User: How does this minibinder sit on its target, a response regulatory domain-containing protein?

Target: MTGKTIWVIDDDPIYQIIMKKIILKSDIFSSNTSFHNGKEAIDMLKKIILDNGSFPDIILLDIEMPVLDGWGFMEEIMLLKSQIYTNIQIYISSSSIAIEDKERAKNNPCISGYMCKPVTLNDLTKIAN

Starting design: QRYYRKSAADKRAAERMVFRMAKKTLRMIIDGIRTGGKSREEIEALIPLLIGLFDKLVTILAQ

Backbone model:
Amino acid sequence: MTGKTIWVIDDDPIYQIIMKKIILKSDIFSSNTSFHNGKEAIDMLKKIILDNGSFPDIILLDIEMPVLDGWGFMEEIMLLKSQIYTNIQIYISSSSIAIEDKERAKNNPCISGYMCKPVTLNDLTKIAN
Amino acid sequence: QRYYRKSAADKRAAERMVFRMAKKTLRMIIDGIRTGGKSREEIEALIPLLIGLFDKLVTILAQ
Repeated sequence: MTGKTIWVIDDDPIYQIIMKKIILKSDIFSSNTSFHNGKEAIDMLKKIILDNGSFPDIILLDIEMPVLDGWGFMEEIMLLKSQIYTNIQIYISSSSIAIEDKERAKNNPCISGYMCKPVTLNDLTKIAN
Repeated sequence: QRYYRKSAADKRAAERMVFRMAKKTLRMIIDGIRTGGKSREEIEALIPLLIGLFDKLVTILAQ
């Protein structure tokens, strides 16, 4: 498969464990990294920028998180956009079907898509292509 | 007459609800263990239920 790298940013430890198993089972990704809030992930992106390192190919981003939620993460990403030299595909995942959240995601050019949780093996296959 | 079969979209929506409820149940059991007061025997009796819920969650996502 592609050997792409994926980040999962979600504060739910049960979901993180299950997502790790499904990502491994997919055999699509060469690596996956878990972050439990938006700040941890932003701090890592800043370190990658400073070190001229490798950005993830795909981010699965939860909205409702402590410290820095998914929308706050997207605001920080937009501040870093000029320094991120690759196209990171960011997918919002939410347990809610709120129309306002879907429209907000649709109107942000840095967001590649919106999915209802749980993200399944079939979903991972679709976004990795 | 034969009854209607659920569409693929209806089936997926039902699976999302089952996932949400199973995950909520799993969390409630874990939180109950974390608050303490359960004997080793009581915790051991919960293990098959925890394994079953975990397997259910994995199965739903593996589709």

Advisor: Every structure and binding effect described here is computed, not measured. The binder lays two helices over a largely hydrophobic patch. On its first helix, R16 meets target P118, F19 rests against target Y15 and P118, and K23, L26, R27 and I30 gather around target I14. K23 and R27 also form salt bridges with target D12.

On its second helix, F54, L57, V58 and L61 cover target I17, I18, K21 and I22. Binder L61 and Q63 make backbone hydrogen bonds to target L121 and N122, respectively.

User: With that as the current lead, what do the binder mutations L26V and I30V do?

Advisor: They are expected to hurt badly. Both original side chains touch target I14, and the shorter valines may not reach it. That is an inference, since the variant cannot be placed reliably.

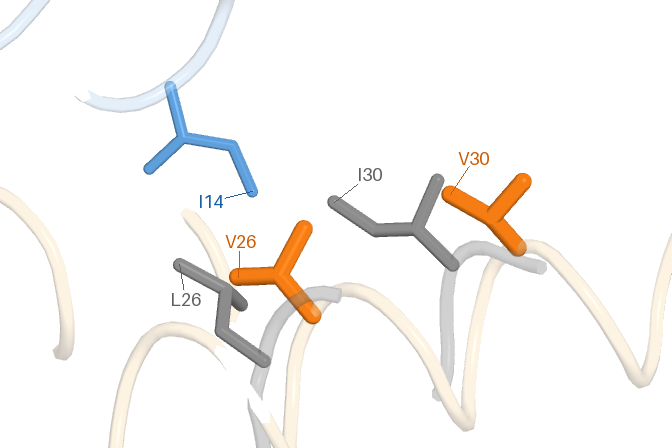
L26V and I30V beside target I14, with old side chains gray, new ones orange and target residues blue. These views use one predicted model apiece and draw its polar contacts as dashes; the text counts only contacts that most of the models share.

User: What about R16Y with R20T?

Advisor: The calculation strongly disfavors it. Binder R16 lies against target P118, while R20 only grazes target S95. The mutations remove long, positively charged side chains, but the new binding geometry is uncertain, and these modest contacts don't explain the size of the drop.

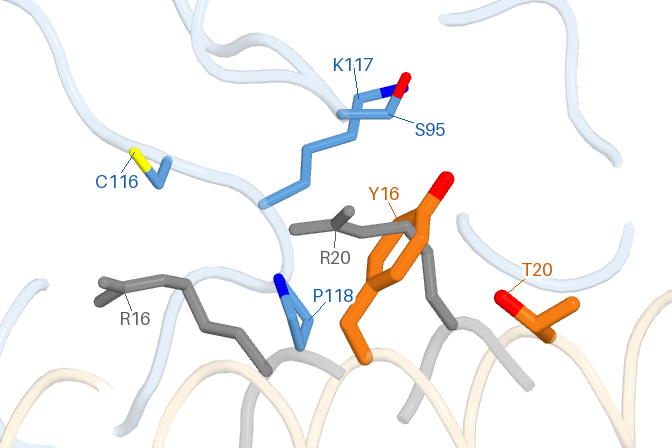
R16Y and R20T near target S95, C116, K117 and P118.

User: And R27H with L61V?

Advisor: This pair is disfavored. Histidine is unlikely to keep arginine's salt bridge to target D12, and valine has less reach than leucine toward target I18, I22 and P118. Either could matter; no dependable complex emerges.

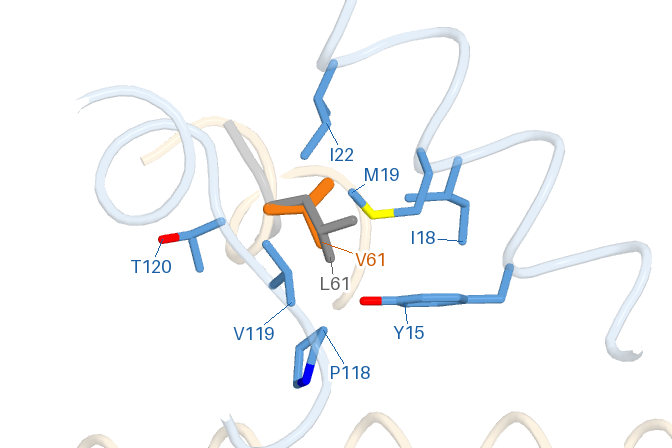
L61V among target residues including I18, I22 and P118.

User: How do F19Q and Q63S fare?

Advisor: They should hurt considerably. The variant's placement is unclear, but glutamine puts a polar amide where a ring meets target Y15 and P118. Binder Q63 bonds through its backbone, which makes the lost ring the likelier cause, though unproven.

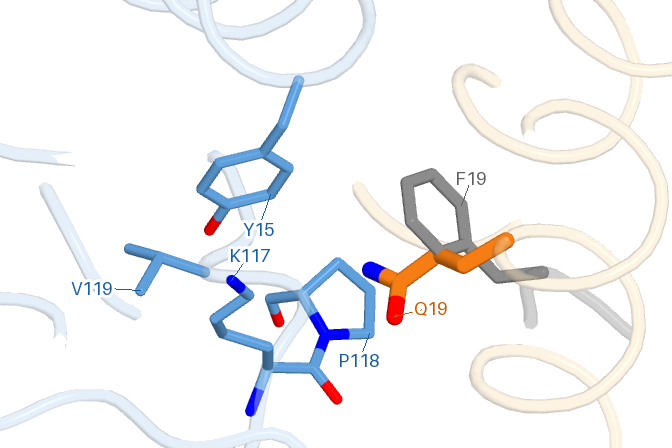
F19Q overlaid on the earlier pose, with target Y15, K117, P118 and V119.

User: What happens with L57Y and Q63I?

Advisor: The calculation disfavors them. Binder L57 touches target I18, where tyrosine may be too bulky, while isoleucine could disturb the binder's backbone bond to target N122. No trustworthy arrangement is available to check either idea.

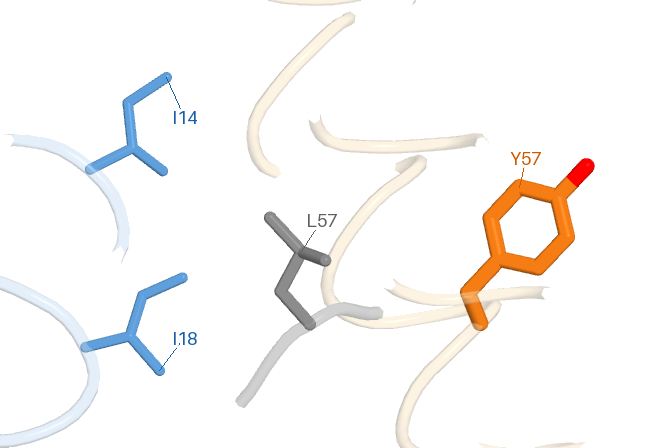
L57Y overlaid on the earlier pose, with target I14 and I18.

User: Suppose both mutations introduce threonine, L61T and Q63T?

Advisor: That is expected to hurt greatly. Binder L61 spans target I18, I22 and P118, a nonpolar surface that short, polar threonine probably covers poorly. With the docking unresolved, the fate of both positions' backbone bonds is unknown.

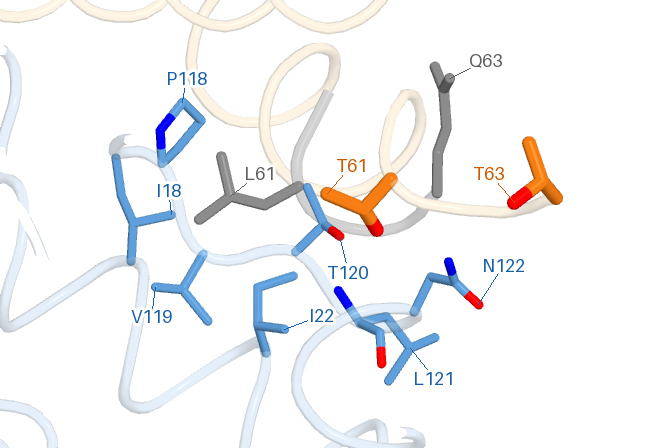
L61T and Q63T overlaid on the earlier pose, near target I22, P118, L121 and N122.

User: What of R16K with V58Y?

Advisor: It is heavily disfavored. Lysine keeps the positive charge near target P118, whereas tyrosine adds considerable bulk where valine meets target K21. Crowding is plausible, but the variant settles into no convincing position.

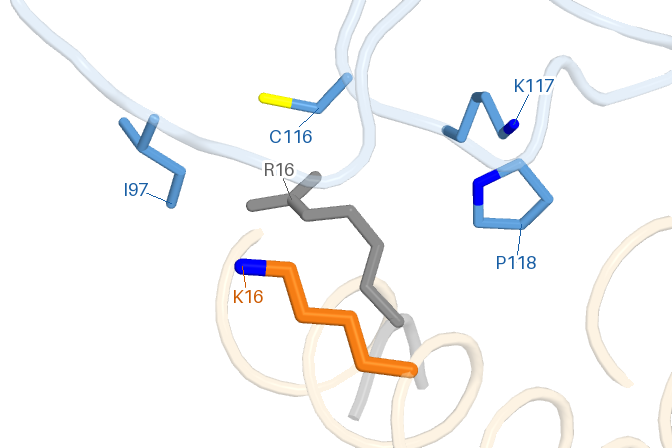
R16K overlaid on the earlier pose, with target I97, C116, K117 and P118.

User: And K23R with L57K?

Advisor: These are expected to hurt. Arginine could in principle preserve the salt bridge to target D12, but L57K puts a charge beside hydrophobic target I18. That mismatch is only a suspicion, as the new contacts are uncertain.

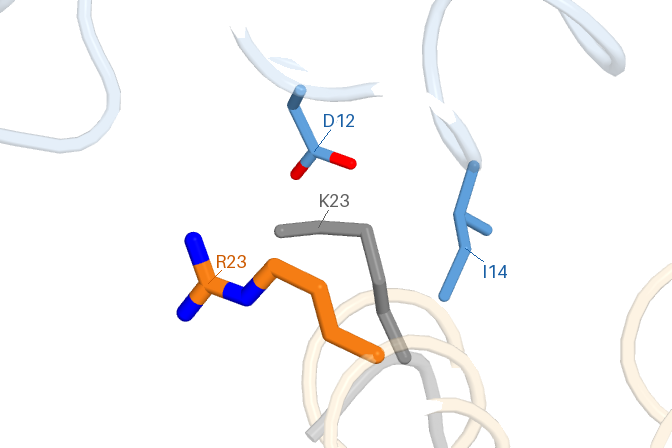
K23R overlaid on the earlier pose, with target D12 and I14.

User: How about F19N and F54I?

Advisor: The calculation disfavors them by a wide margin. The binder loses one ring against target Y15 and P118, and another against target I17, I18 and K21. No clear binding mode remains, and this variant cannot separate the two effects.

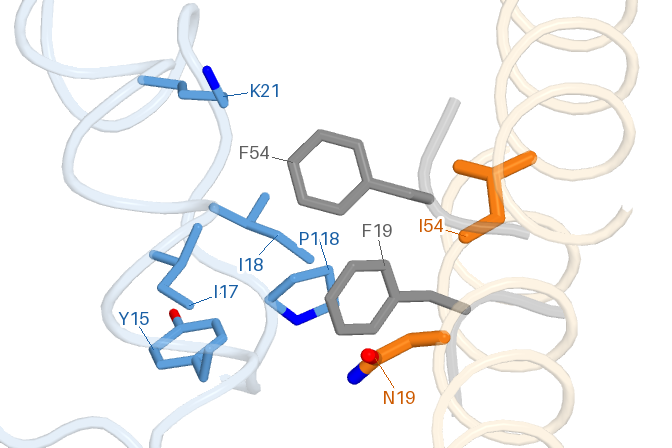
F19N and F54I overlaid on the earlier pose, with target Y15, I17, I18, K21 and P118.

User: What does R16I with F54I do?

Advisor: It is strongly favored and becomes the current lead, so both mutations carry forward. Binder I16 only brushes target P118, while I54 keeps target I17 and K21 but gives up I18. Elsewhere, binder R12 gains hydrogen bonds to the backbone of target C116 and K117, and binder F19 reaches target I14.

There are losses too: binder R27's salt bridge to target D12, L61's contact with target I18, and Q63's backbone bond. Perhaps removing R16 lets R12, a helical turn away, approach the target loop, though neither mutation can take sole credit. Since F54I is tolerated here, F19N looks the likelier problem in the previous variant.

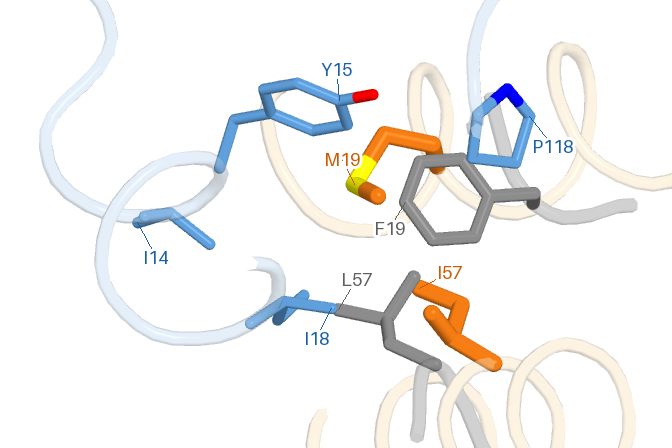
F19M and L57I with target I14, Y15, I18 and P118.

User: Before building on that, what do F19M and L57I do to the starting design?

Advisor: They are disfavored relative to the start, which is still the current lead when this variant is compared, just ahead of R16I with F54I. Methionine lacks the flat ring that meets target Y15 and P118, and isoleucine presents a different shape to target I18. Hydrophobicity alone seems insufficient, although the variant's placement is doubtful. Neither mutation is kept, and the series continues from R16I with F54I.

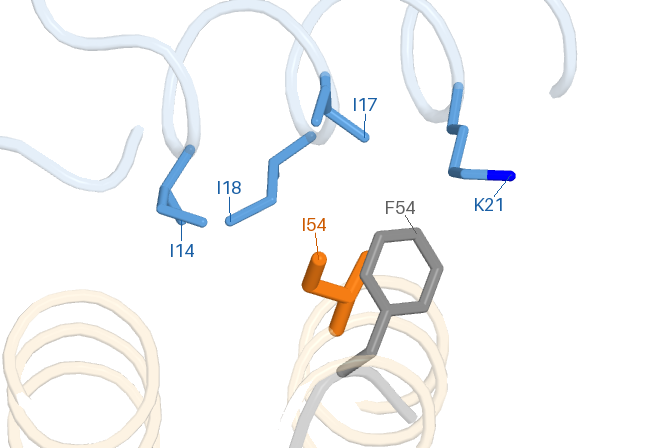
F54I with target I14, I17, I18 and K21.

User: On that lead, what do R12V and L61T do?

Advisor: They are expected to hurt severely. Valine cannot make arginine's hydrogen bonds to the backbone of target C116, K117 and P118, and finds no lasting contact. Binder T61 still touches target I22 and T120 but loses P118 and the backbone bond to L121. The binder shifts, bringing its Y3 against target K106 and S112, which evidently doesn't compensate.

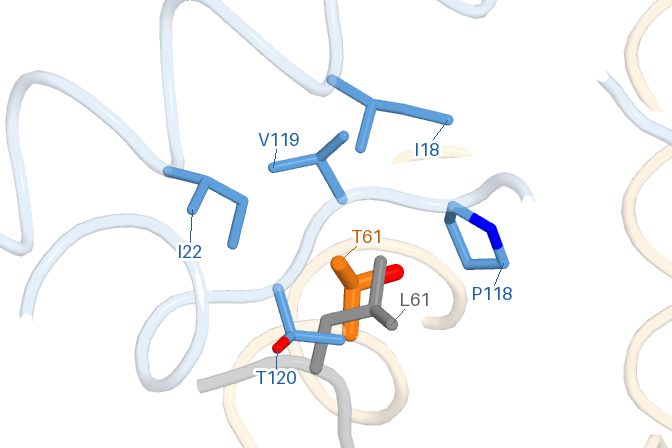
L61T with target I18, I22, P118, V119 and T120.

User: What about E15Y with L57F?

Advisor: This variant is sharply disfavored. Binder Y15 leans on target P118, which glutamate only skims, and F57 reaches that proline while keeping target I18. Meanwhile, binder F19 loses target P118, R12 loses its bond to target K117, and L50 leaves target I14. The added rings may displace better contacts.

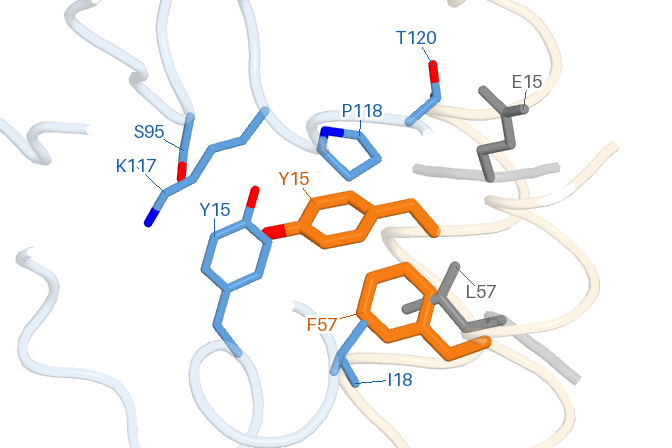
E15Y and L57F near target Y15, I18, K117 and P118.

User: And R12F with V58T?

Advisor: The calculation strongly disfavors the pair. Phenylalanine lies against target P118 and T120 but cannot replace arginine's hydrogen bonds. Binder V58 touches target I18, K21 and K25, whereas the more polar threonine keeps only K21. The binder shifts, with its Y3 meeting target Y114, M115 and D123, apparently a poor exchange.

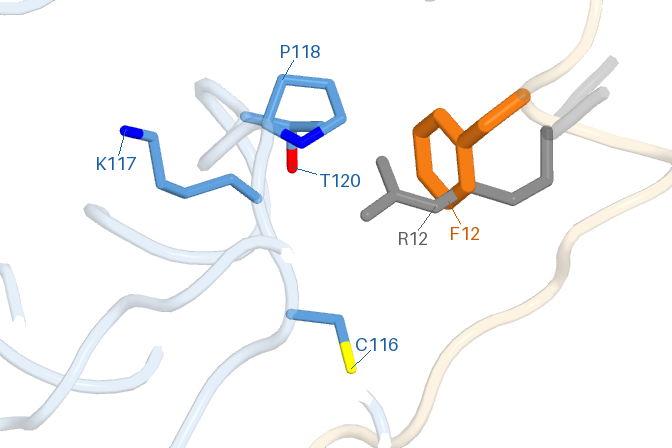
R12F with target C116, K117, P118 and T120.

User: How do L26H and L57A fare?

Advisor: They are expected to help, and both join the current lead. Binder H26 keeps target I14 but lets go of P13, A57 still touches target I18, and binder F19 loses target I14. A smaller residue at 57 might ease crowding, but the contacts don't explain the gain.

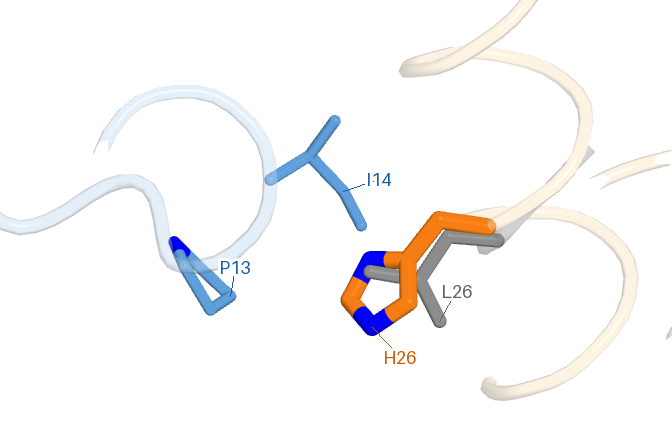
L26H with target P13 and I14.

User: What happens with F19L and V58Y?

Advisor: They should hurt substantially, so the current lead stands. Leucine removes the ring against target Y15, I18 and P118, and tyrosine may overfill valine's place by target I18, K21 and K25. Both explanations are tentative without a reliable model of the complex.

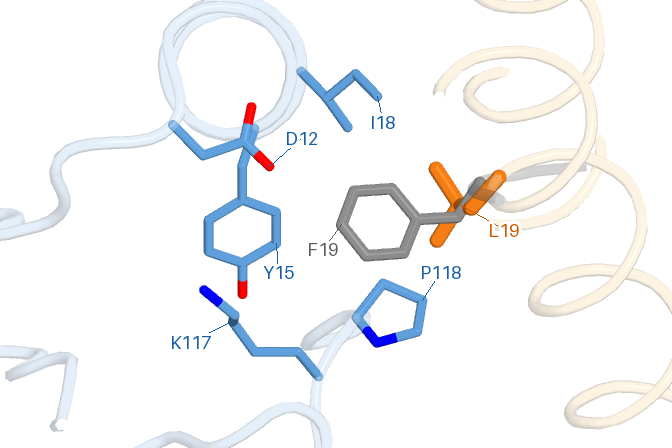
F19L overlaid on the earlier pose, with target D12, Y15, I18, K117 and P118.

User: Which design comes out best overall?

Advisor: The one carrying R16I, L26H, F54I and L57A, which is strongly favored over the start and has a confidently predicted interface.

Its sequence: QRYYRKSAADKRAAEIMVFRMAKKTHRMIIDGIRTGGKSREEIEALIPLLIGLIDKAVTILAQ

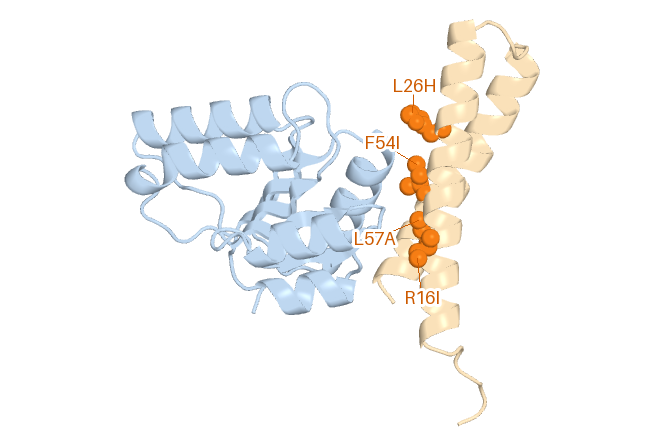
The final complex, with the target pale blue, the binder pale orange and side chains that differ from the start as orange spheres.

User: What does this target want from a binder?

Advisor: The predictions favor a hydrophobic center with polar anchors. On the binder's first helix, that means arginine at 12 to hydrogen-bond the backbone of target C116 and P118, phenylalanine at 19 against target Y15, I18 and P118, and lysine at 23 paired with target D12. Binder H26 and L50 cover target I14.

On the second helix, they favor aliphatic side chains: I54 against target I14, I17 and K21, compact A57 and V58 over target I18, and A62 by target K25 and L121. Binder L61 fits against target I22, P118 and T120 while bonding to the backbone of L121.

Variants that replace binder R12 or F19, shorten L61, or put aromatic rings at 57 or 58 are all disfavored. Because the mutations come in pairs, these are recurring patterns in the predictions, not isolated effects.